Student: Here is the target, the rhodanese domain of human dual specificity protein phosphatase 6: GNERLLLMDCRPQELYESSHIESAINVAIPGIMLRRLQKGNLPVRALFTRGEDRDRFTRRCGTDTVVLYDESSSDWNENTGGESVLGLLLKKLKDEGCRAFYLEGGFSKFQAEFSLHCE

And here is the starting nanobody: QVQLVESGGGLVQAGGSLRLSCAASGRTSNILPIAWFRRAPGKEREFVAAIRLSDDRTYYTDSVKGRFTISRDHAKNTVSLQMNSLRPEDTAVYYCAALRLDEESGKVGRSWGQGTRVTVSA

A model of the two together, with the target as the first chain:
Amino acid sequence: GNERLLLMDCRPQELYESSHIESAINVAIPGIMLRRLQKGNLPVRALFTRGEDRDRFTRRCGTDTVVLYDESSSDWNENTGGESVLGLLLKKLKDEGCRAFYLEGGFSKFQAEFSLHCE
Amino acid sequence: QVQLVESGGGLVQAGGSLRLSCAASGRTSNILPIAWFRRAPGKEREFVAAIRLSDDRTYYTDSVKGRFTISRDHAKNTVSLQMNSLRPEDTAVYYCAALRLDEESGKVGRSWGQGTRVTVSA
């Protein structure tokens, strides 16, 4: 069948709550947890603060394509990246077997192009 | 190698109907048609309709609500726009927009078709 997308917003919670892509779930990572993520000690499912979002992710991550976005990233490269929240999450998702991509230009570009899809 | 191909445009009298279709050629898993835009003579490109891939929710600009219906055929990876009760102000070139997934970079970008002309005569 055709592609089904699970959108994940990795911006801070206050930006997500202000506006985000419809149906996106928020994975806001506090700076203190970033080092644990870098070390590979946390599965992605442990990063959700809302149980409903964790359940949705857990059900869909093996079957859907995960599309991550931050505020404005356009040029992440696996060879030079991995230090940003976006890059680390992409690596973790792929390591866990998810088909994962990131949205070019982040929320800023998407909102400019498709404002009616944002809430 | 993947291209978006719009079809179904033409000349129609006011009150008539047309059905536009947009299909991706090549590797269909890498391009996901999601929306229609249009550009009337002398105007900027404007949003017409879109479909959300996660659950097929539909969105329309106000001037086409109730007259146009966007739909997706999951098996063929196509998006269509049924245009009913056409008016002269609907005259435009209609463009399909898609998300483009690049496996090598991990990037989701956008892709646009070449457009199909719709002319609605009074």
């Amino acid at each position: 069948g055709n592609e089904r997308l699970l959108l994940m917003d990795c911006r801070p919670q206050e930006l997500y709550e202000s506006s985000h892509i419809e149906s996106a779930i928020n994975v806001a990572i506090p700076g203190i947890m970033l080092r644990r993520l870098q070390k590979g000690n946390l599965p992605v499912r442990a990063l959700f603060t809302r149980g409903e979002d964790r359940d949705r992710f857990t059900r869909r991550c093996g079957t859907d394509t995960v599309v991550l976005y931050d505020e404005s990233s356009s040029d992440w490269n696996e060879n030079t990246g991995g230090e940003s929240v976006l890059g680390l999450l992409l690596k973790k998702l792929k390591d866990e077997g998810c088909r994962a991509f990131y949205l070019e230009g982040g929320f800023s570009k998407f909102q400019a192009e498709f404002s009616l899809h944002c809430e | 190698q993947v291209q978006l191909v719009e079809s179904g445009g033409g000349l129609v009298q006011a009150g008539g109907s047309l059905r536009l279709s947009c299909a991706a050629s090549g590797r269909t898993s890498n391009i996901l048609p999601i929306a229609w835009f249009r550009r009337a003579p002398g105007k900027e490109r404007e949003f017409v309709a879109a479909i959300r891939l996660s659950d097929d929710r539909t969105y329309y600009t106000d001037s086409v609500k109730g007259r146009f219906t966007i739909s997706r055929d999951h098996a063929k990876n196509t998006v269509s726009l049924q245009m009913n009760s056409l008016r002269p102000e609907d005259t435009a070139v209609y463009y399909c927009a898609a998300l483009r997934l690049d496996e090598e970079s991990g990037k989701v970008g956008r892709s646009w078709g070449q457009g199909t002309r719709v002319t609605v005569s009074a």

How does it sit?

Tutor: Every structure and binding outcome here is computed, with nothing measured. Numbering runs sequentially along each chain.

In CDR3, Gly106 and Val108 form backbone hydrogen bonds with a target strand at Tyr102, and Arg110 forms a salt bridge with target Glu113. In CDR2, Arg52, Arg57 and Tyr59 gather around target Glu22, while Leu53 touches target Leu5. The nanobody's Ile34, Phe37 and Phe47 cover target Phe114 and Leu116.

Student: What does L101R/E103V/S105W do to the nanobody?

Tutor: Predicted affinity is far lower. Arg101 gains a salt bridge to target Glu3 but sits near target Arg99, just as Val103 gives up the salt bridge to that arginine. Uncompensated repulsion is a plausible cause. Trp105, like the serine, only grazes target Tyr102.

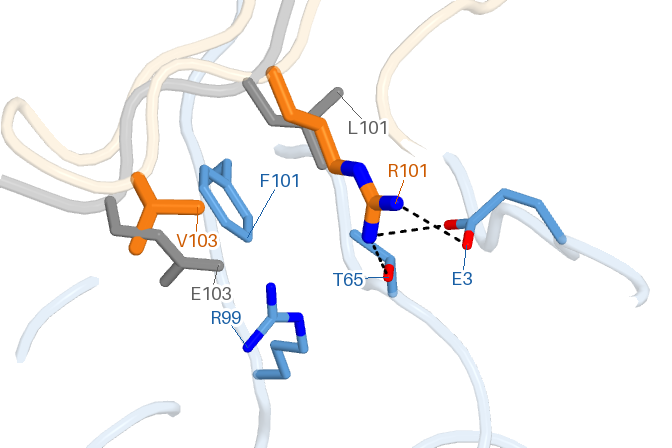
L101R and E103V near target Glu3, Arg99 and Phe101, with old side chains gray, new ones orange and target residues blue. These views use one predicted model apiece and draw its polar contacts as dashes; the text counts only contacts that most of the models share.

Student: And L32I/D56G?

Tutor: It is about level with the start by the score. Ile32 makes less contact with target Glu3 and Leu5 than leucine does, and position 56 has no consistent partner either way. The start remains the running best.

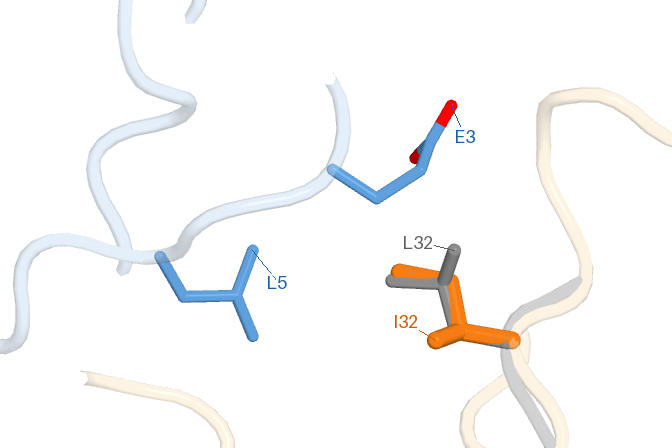
L32I beside target Glu3 and Leu5.

Student: How about L53W/R110L?

Tutor: This mutant is predicted to bind more tightly and becomes the running best. Trp53 reaches beyond target Leu5 to Leu7 and Phe110. Leu110 trades arginine's salt bridge and hydrogen bond for packing against target Glu113 and Phe114. Both may bury more nonpolar surface, but their contributions cannot be separated.

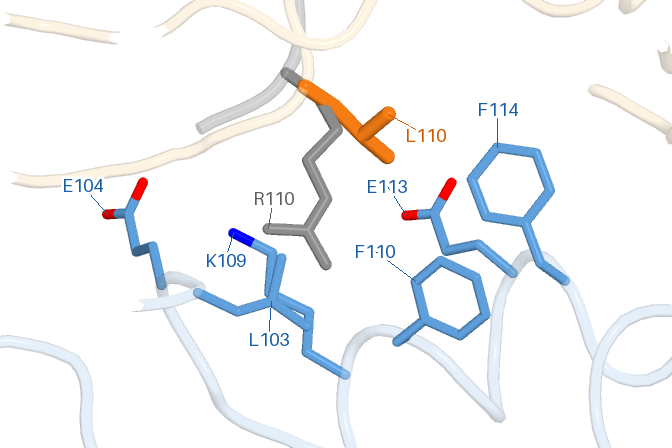
R110L among target Glu104, Glu113 and Phe114.

Student: What happens with W53L/G109P?

Tutor: It is predicted to diminish binding sharply. Leu53 keeps target Leu5 but loses Leu7 and Phe110, while Pro109 presses against target Glu104, which glycine only brushes. The lost packing may matter, or rigid proline may strain the loop beside the nanobody's hydrogen-bonded Val108.

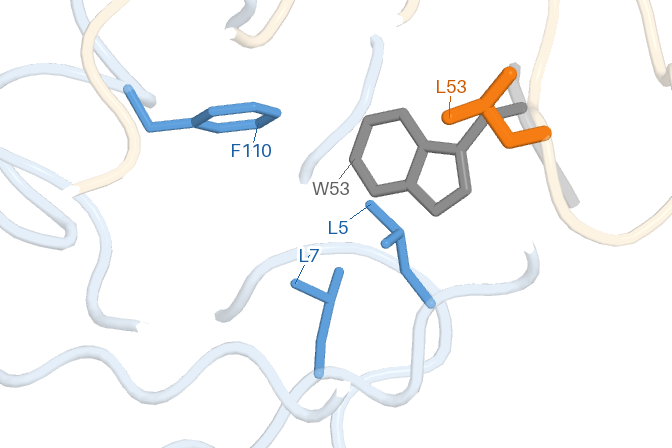
W53L beside target Leu5, Leu7 and Phe110.

Student: And A50Y/Y59K?

Tutor: It is inferior by the score. Tyr50 gains packing against target His117. Lys59 replaces a hydrogen bond to target Glu22 with a salt bridge but loses target Leu116. Perhaps the charge pair cannot repay the lost aromatic contact, or the added bulk at 50 fits poorly.

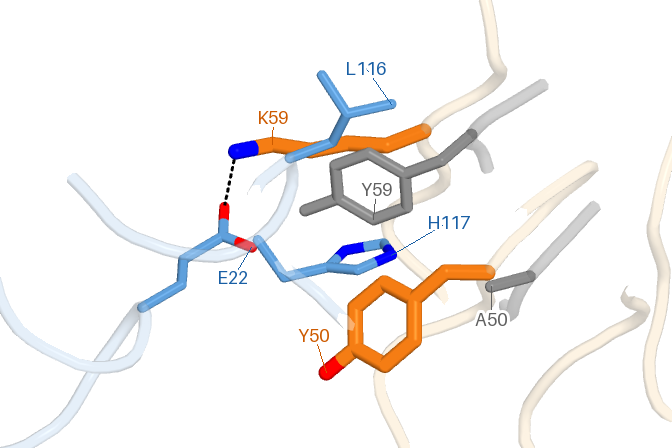
Y59K and A50Y near target Glu22, Leu116 and His117.

Student: What about Y59L/V108S?

Tutor: Predicted affinity is essentially unchanged, so neither mutation is kept. Leu59 still covers target Leu116 and His117, without the hydrogen bond to Glu22. Ser108 loses valine's packing against target Val67, Phe101 and Leu103, but keeps the backbone pairing and adds a hydrogen bond to the backbone of target Tyr102, which may compensate.

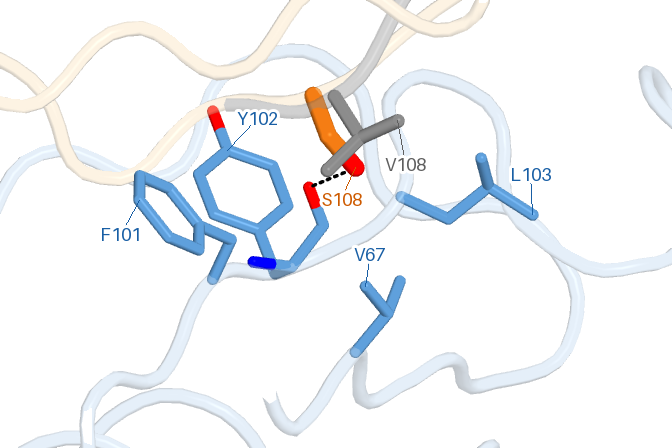
V108S near target Val67, Phe101, Tyr102 and Leu103.

Student: How does W53M/G106P fare?

Tutor: It roughly ties by the score, and the running best stands. Met53 loses target Leu7 and Phe110 and picks up Glu3. Pro106 preserves glycine's backbone bond while adding contacts with target Trp76, Lys94 and Phe101. A gain and a loss may be cancelling.

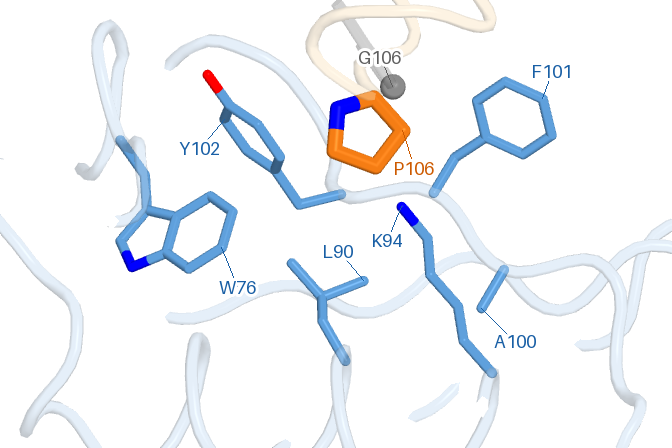
G106P near target Trp76, Lys94, Phe101 and Tyr102.

Student: And I34M/L110R?

Tutor: The mutant is predicted to bind more weakly. Both positions let go of target Phe114. Arg110 forms salt bridges with target Glu104 and Glu113 but also lies near positively charged Lys109. This patch seems to prefer nonpolar cover, though either mutation could be responsible.

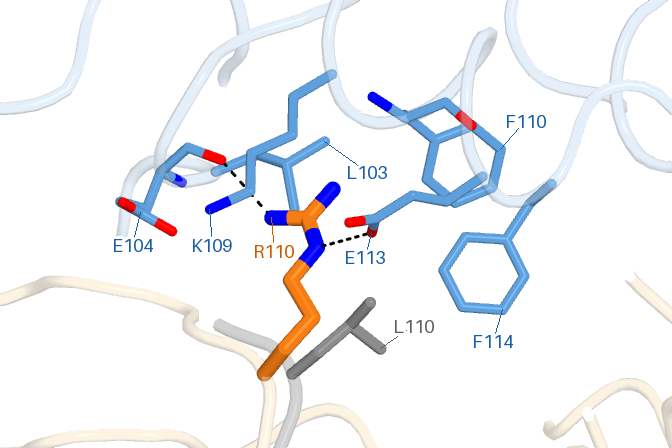
L110R among target Glu104, Lys109, Glu113 and Phe114.

Student: What does R52S/S54N/G106W do?

Tutor: It is predicted to boost binding, and all three mutations enter the running best. Ser52 holds target Glu22 by a hydrogen bond instead of a salt bridge. Asn54 bonds to the backbone of target Leu5, whereas serine only skims Ser23. Trp106 keeps the backbone pairing and lays its rings against target Trp76, Leu90 and Lys94, plausibly covering surface that glycine leaves bare.

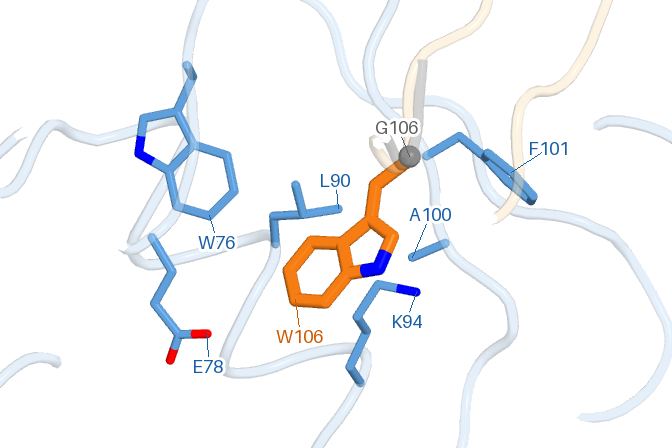
G106W near target Trp76, Leu90 and Lys94.

Student: What about P33E/W106G?

Tutor: Predicted affinity hardly moves, so the running best stays. Gly106 loses tryptophan's packing against target Trp76, Leu90 and Lys94. Glu33, unlike proline, touches target His117 and hydrogen-bonds to it, possibly offsetting that loss.

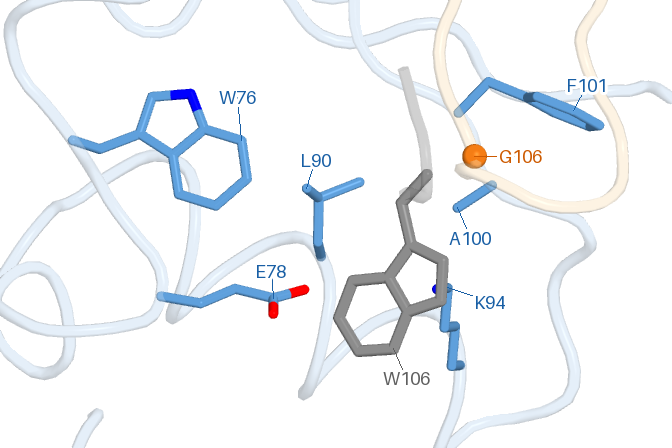
W106G near target Trp76, Leu90 and Lys94.

Student: And L32I/W106G?

Tutor: This is slightly inferior by the score. The same tryptophan contacts disappear, while Ile32 now sits more snugly than leucine against target Glu3 and Leu5. That suggests a modest benefit from Trp106 which the isoleucine does not quite replace.

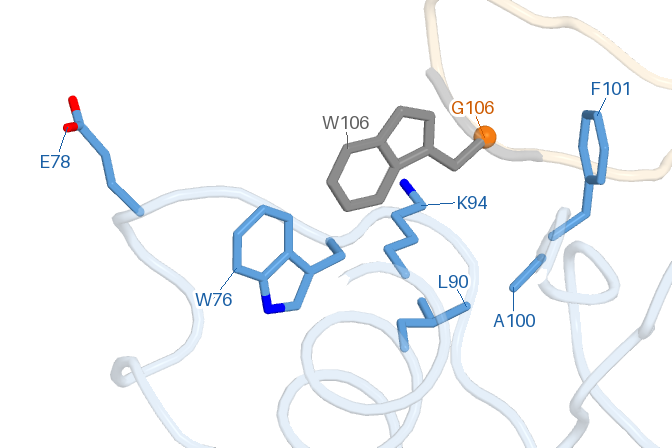
W106G with target Trp76, Leu90, Lys94 and Phe101.

Student: How about N54F/G109N?

Tutor: It is predicted to bind about as tightly and is not carried forward. Phe54 exchanges asparagine's hydrogen bond for one to target Arg4 and rests on target Leu5 and Leu7. Asn109 adds contact with target Glu104. However, the nanobody's Trp53 loses target Leu7, Ile21 and Phe110, so the neighboring aromatics may compete for one patch.

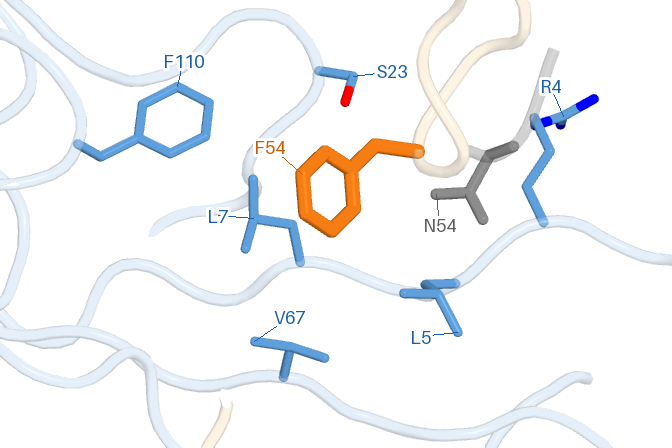
N54F near target Arg4, Leu5 and Leu7, with the old binder laid onto the new pose.

Student: What happens with Y59L/V108W?

Tutor: Predicted affinity is much lower. Leu59 loses target Glu22 and His117. Trp108 retains the backbone bonds but leaves target Leu103 and reaches Leu5. Since Y59L is tolerated alongside Ser108 in an earlier background, excess bulk at 108 is the likelier cause.

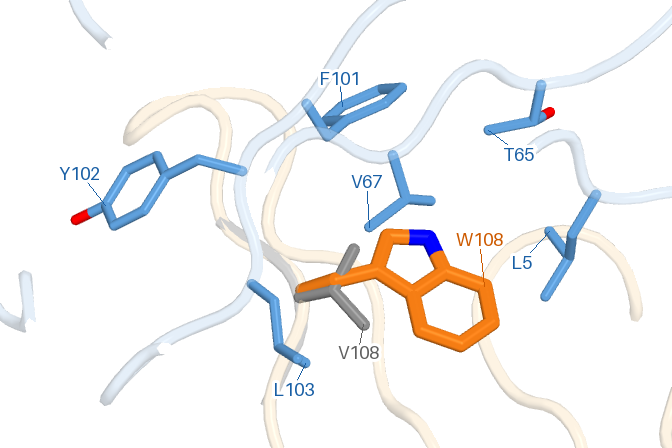
V108W among target Leu5, Val67, Phe101 and Leu103.

Student: And E103L/W106V?

Tutor: The pair is predicted to diminish binding slightly. Leu103 still touches target Phe101 but cannot form the salt bridge to Arg99. Val106 keeps target Trp76 and exchanges Leu90 and Lys94 for Phe101 and Tyr102. Either the missing charge or the shorter reach could account for it.

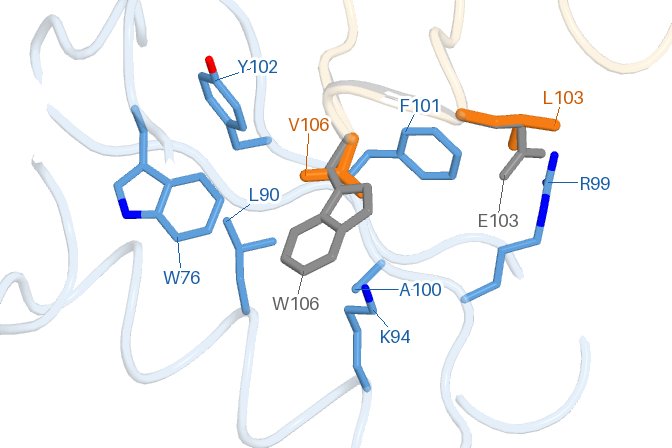
W106V and E103L near target Trp76, Lys94, Arg99 and Phe101.

Student: What about W53M/N54S/W106G?

Tutor: It is predicted to bind more weakly. Met53 holds target Leu5, Leu7 and Phe110, but not Ile21 and Glu22, which Trp53 also reaches in this background. Ser54 preserves the bond to the backbone of target Leu5, and Gly106 again sheds its side-chain packing. Removing both tryptophans probably leaves less surface buried.

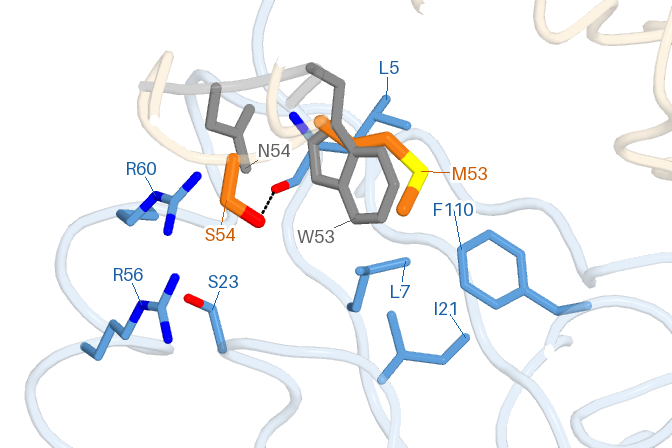
W53M and N54S near target Leu5, Leu7, Ile21 and Phe110.

Student: How does W53L/W106M fare?

Tutor: It is about equal by the score, leaving the running best in place. Met106 retains target Leu90 and Lys94, so a flexible nonpolar chain may serve there. Leu53 loses all of tryptophan's packing and makes just a backbone hydrogen bond to target Glu22. New backbone bonds appear elsewhere, but the contacts do not clearly explain why this costs so little.

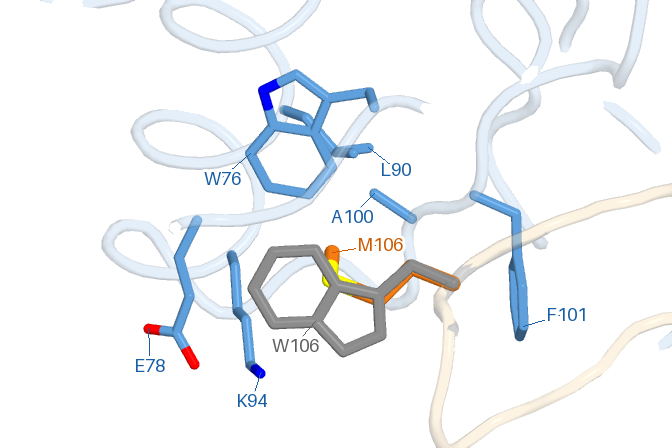
W106M near target Trp76, Leu90 and Lys94.

Student: And P33E/S52R?

Tutor: Predicted affinity is higher, making this the running best. Glu33 gains packing and a hydrogen bond with target His117, while Arg52 loses serine's hydrogen bond and scarcely reaches target Glu22. The nanobody's Phe47 takes over contact with target Phe114 as its Ile34 and Ala35 withdraw. Glu33 looks the likelier contributor, though it is never tried alone.

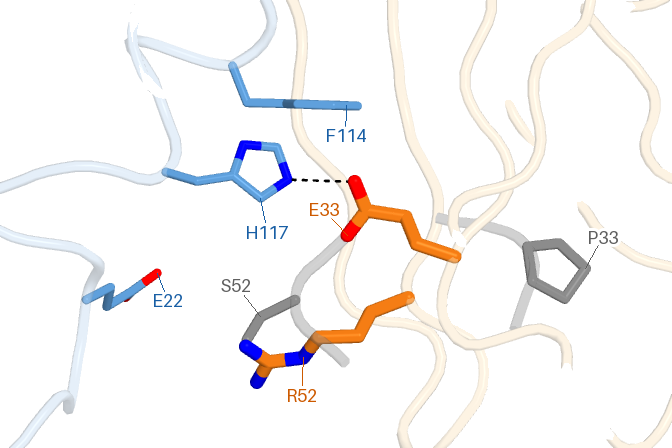
P33E and S52R near target Glu22, Phe114 and His117.

Student: What does Y59M/K107I/V108Y do?

Tutor: It is predicted to bind far more weakly, and the nanobody shifts on the target. Met59 loses target Glu22, Leu116 and His117, Ile107 forfeits the salt bridge to target Glu104, and Tyr108 leaves target Leu103 for Leu5. The resemblance to Trp108 again suggests that a large ring fits poorly, although all three mutations may contribute.

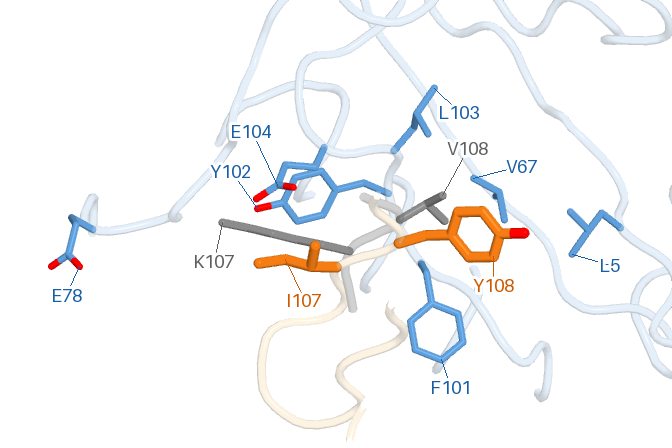
V108Y and K107I near target Leu5, Val67, Leu103 and Glu104.

Student: Which design is best overall?

Tutor: The one carrying P33E/L53W/S54N/G106W/R110L, with position 52 back to arginine. Its predicted affinity is far higher than the start's, and its interface is modelled with confidence.

Its sequence is: QVQLVESGGGLVQAGGSLRLSCAASGRTSNILEIAWFRRAPGKEREFVAAIRWNDDRTYYTDSVKGRFTISRDHAKNTVSLQMNSLRPEDTAVYYCAALRLDEESWKVGLSWGQGTRVTVSA

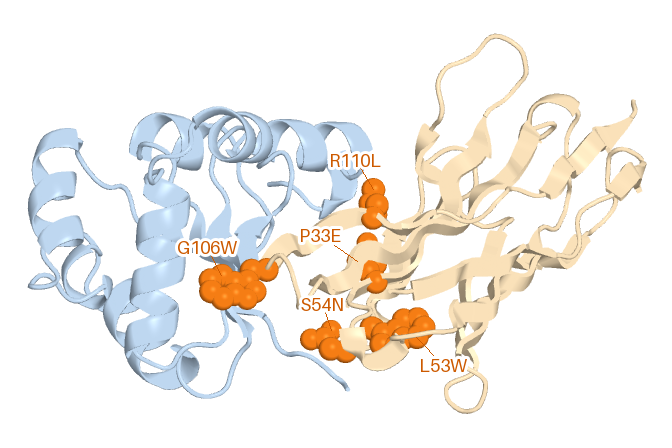
The whole final complex, with the target pale blue, the binder pale orange and side chains that differ from the start as orange spheres.

Student: So what does this target want from a binder?

Tutor: The predictions favor a CDR3 whose backbone, at 106 and 108, pairs with target Tyr102 and Glu104. Position 108 suits a small side chain such as valine, while 106 has room for a large nonpolar one reaching target Lys94. Around them, the binder's Glu103 and Lys107 complement target Arg99 and Glu104.

They also favor nonpolar cover for target Phe114, from the binder's Leu110, Phe37 and Phe47, and hydrogen-bonding partners nearby: Glu33 for target His117 and Tyr59 for target Glu22. Trp53 and Asn54 arrive in improved mutants, but Trp53 has no steady contact in the final model, so the case for it is less firm.

The changes to avoid are aromatics at 108, proline at 109, added positive charge near target Arg99, and uncovering target Phe114, even in exchange for salt bridges. Each of these lessons is an inference from mutations made in combination.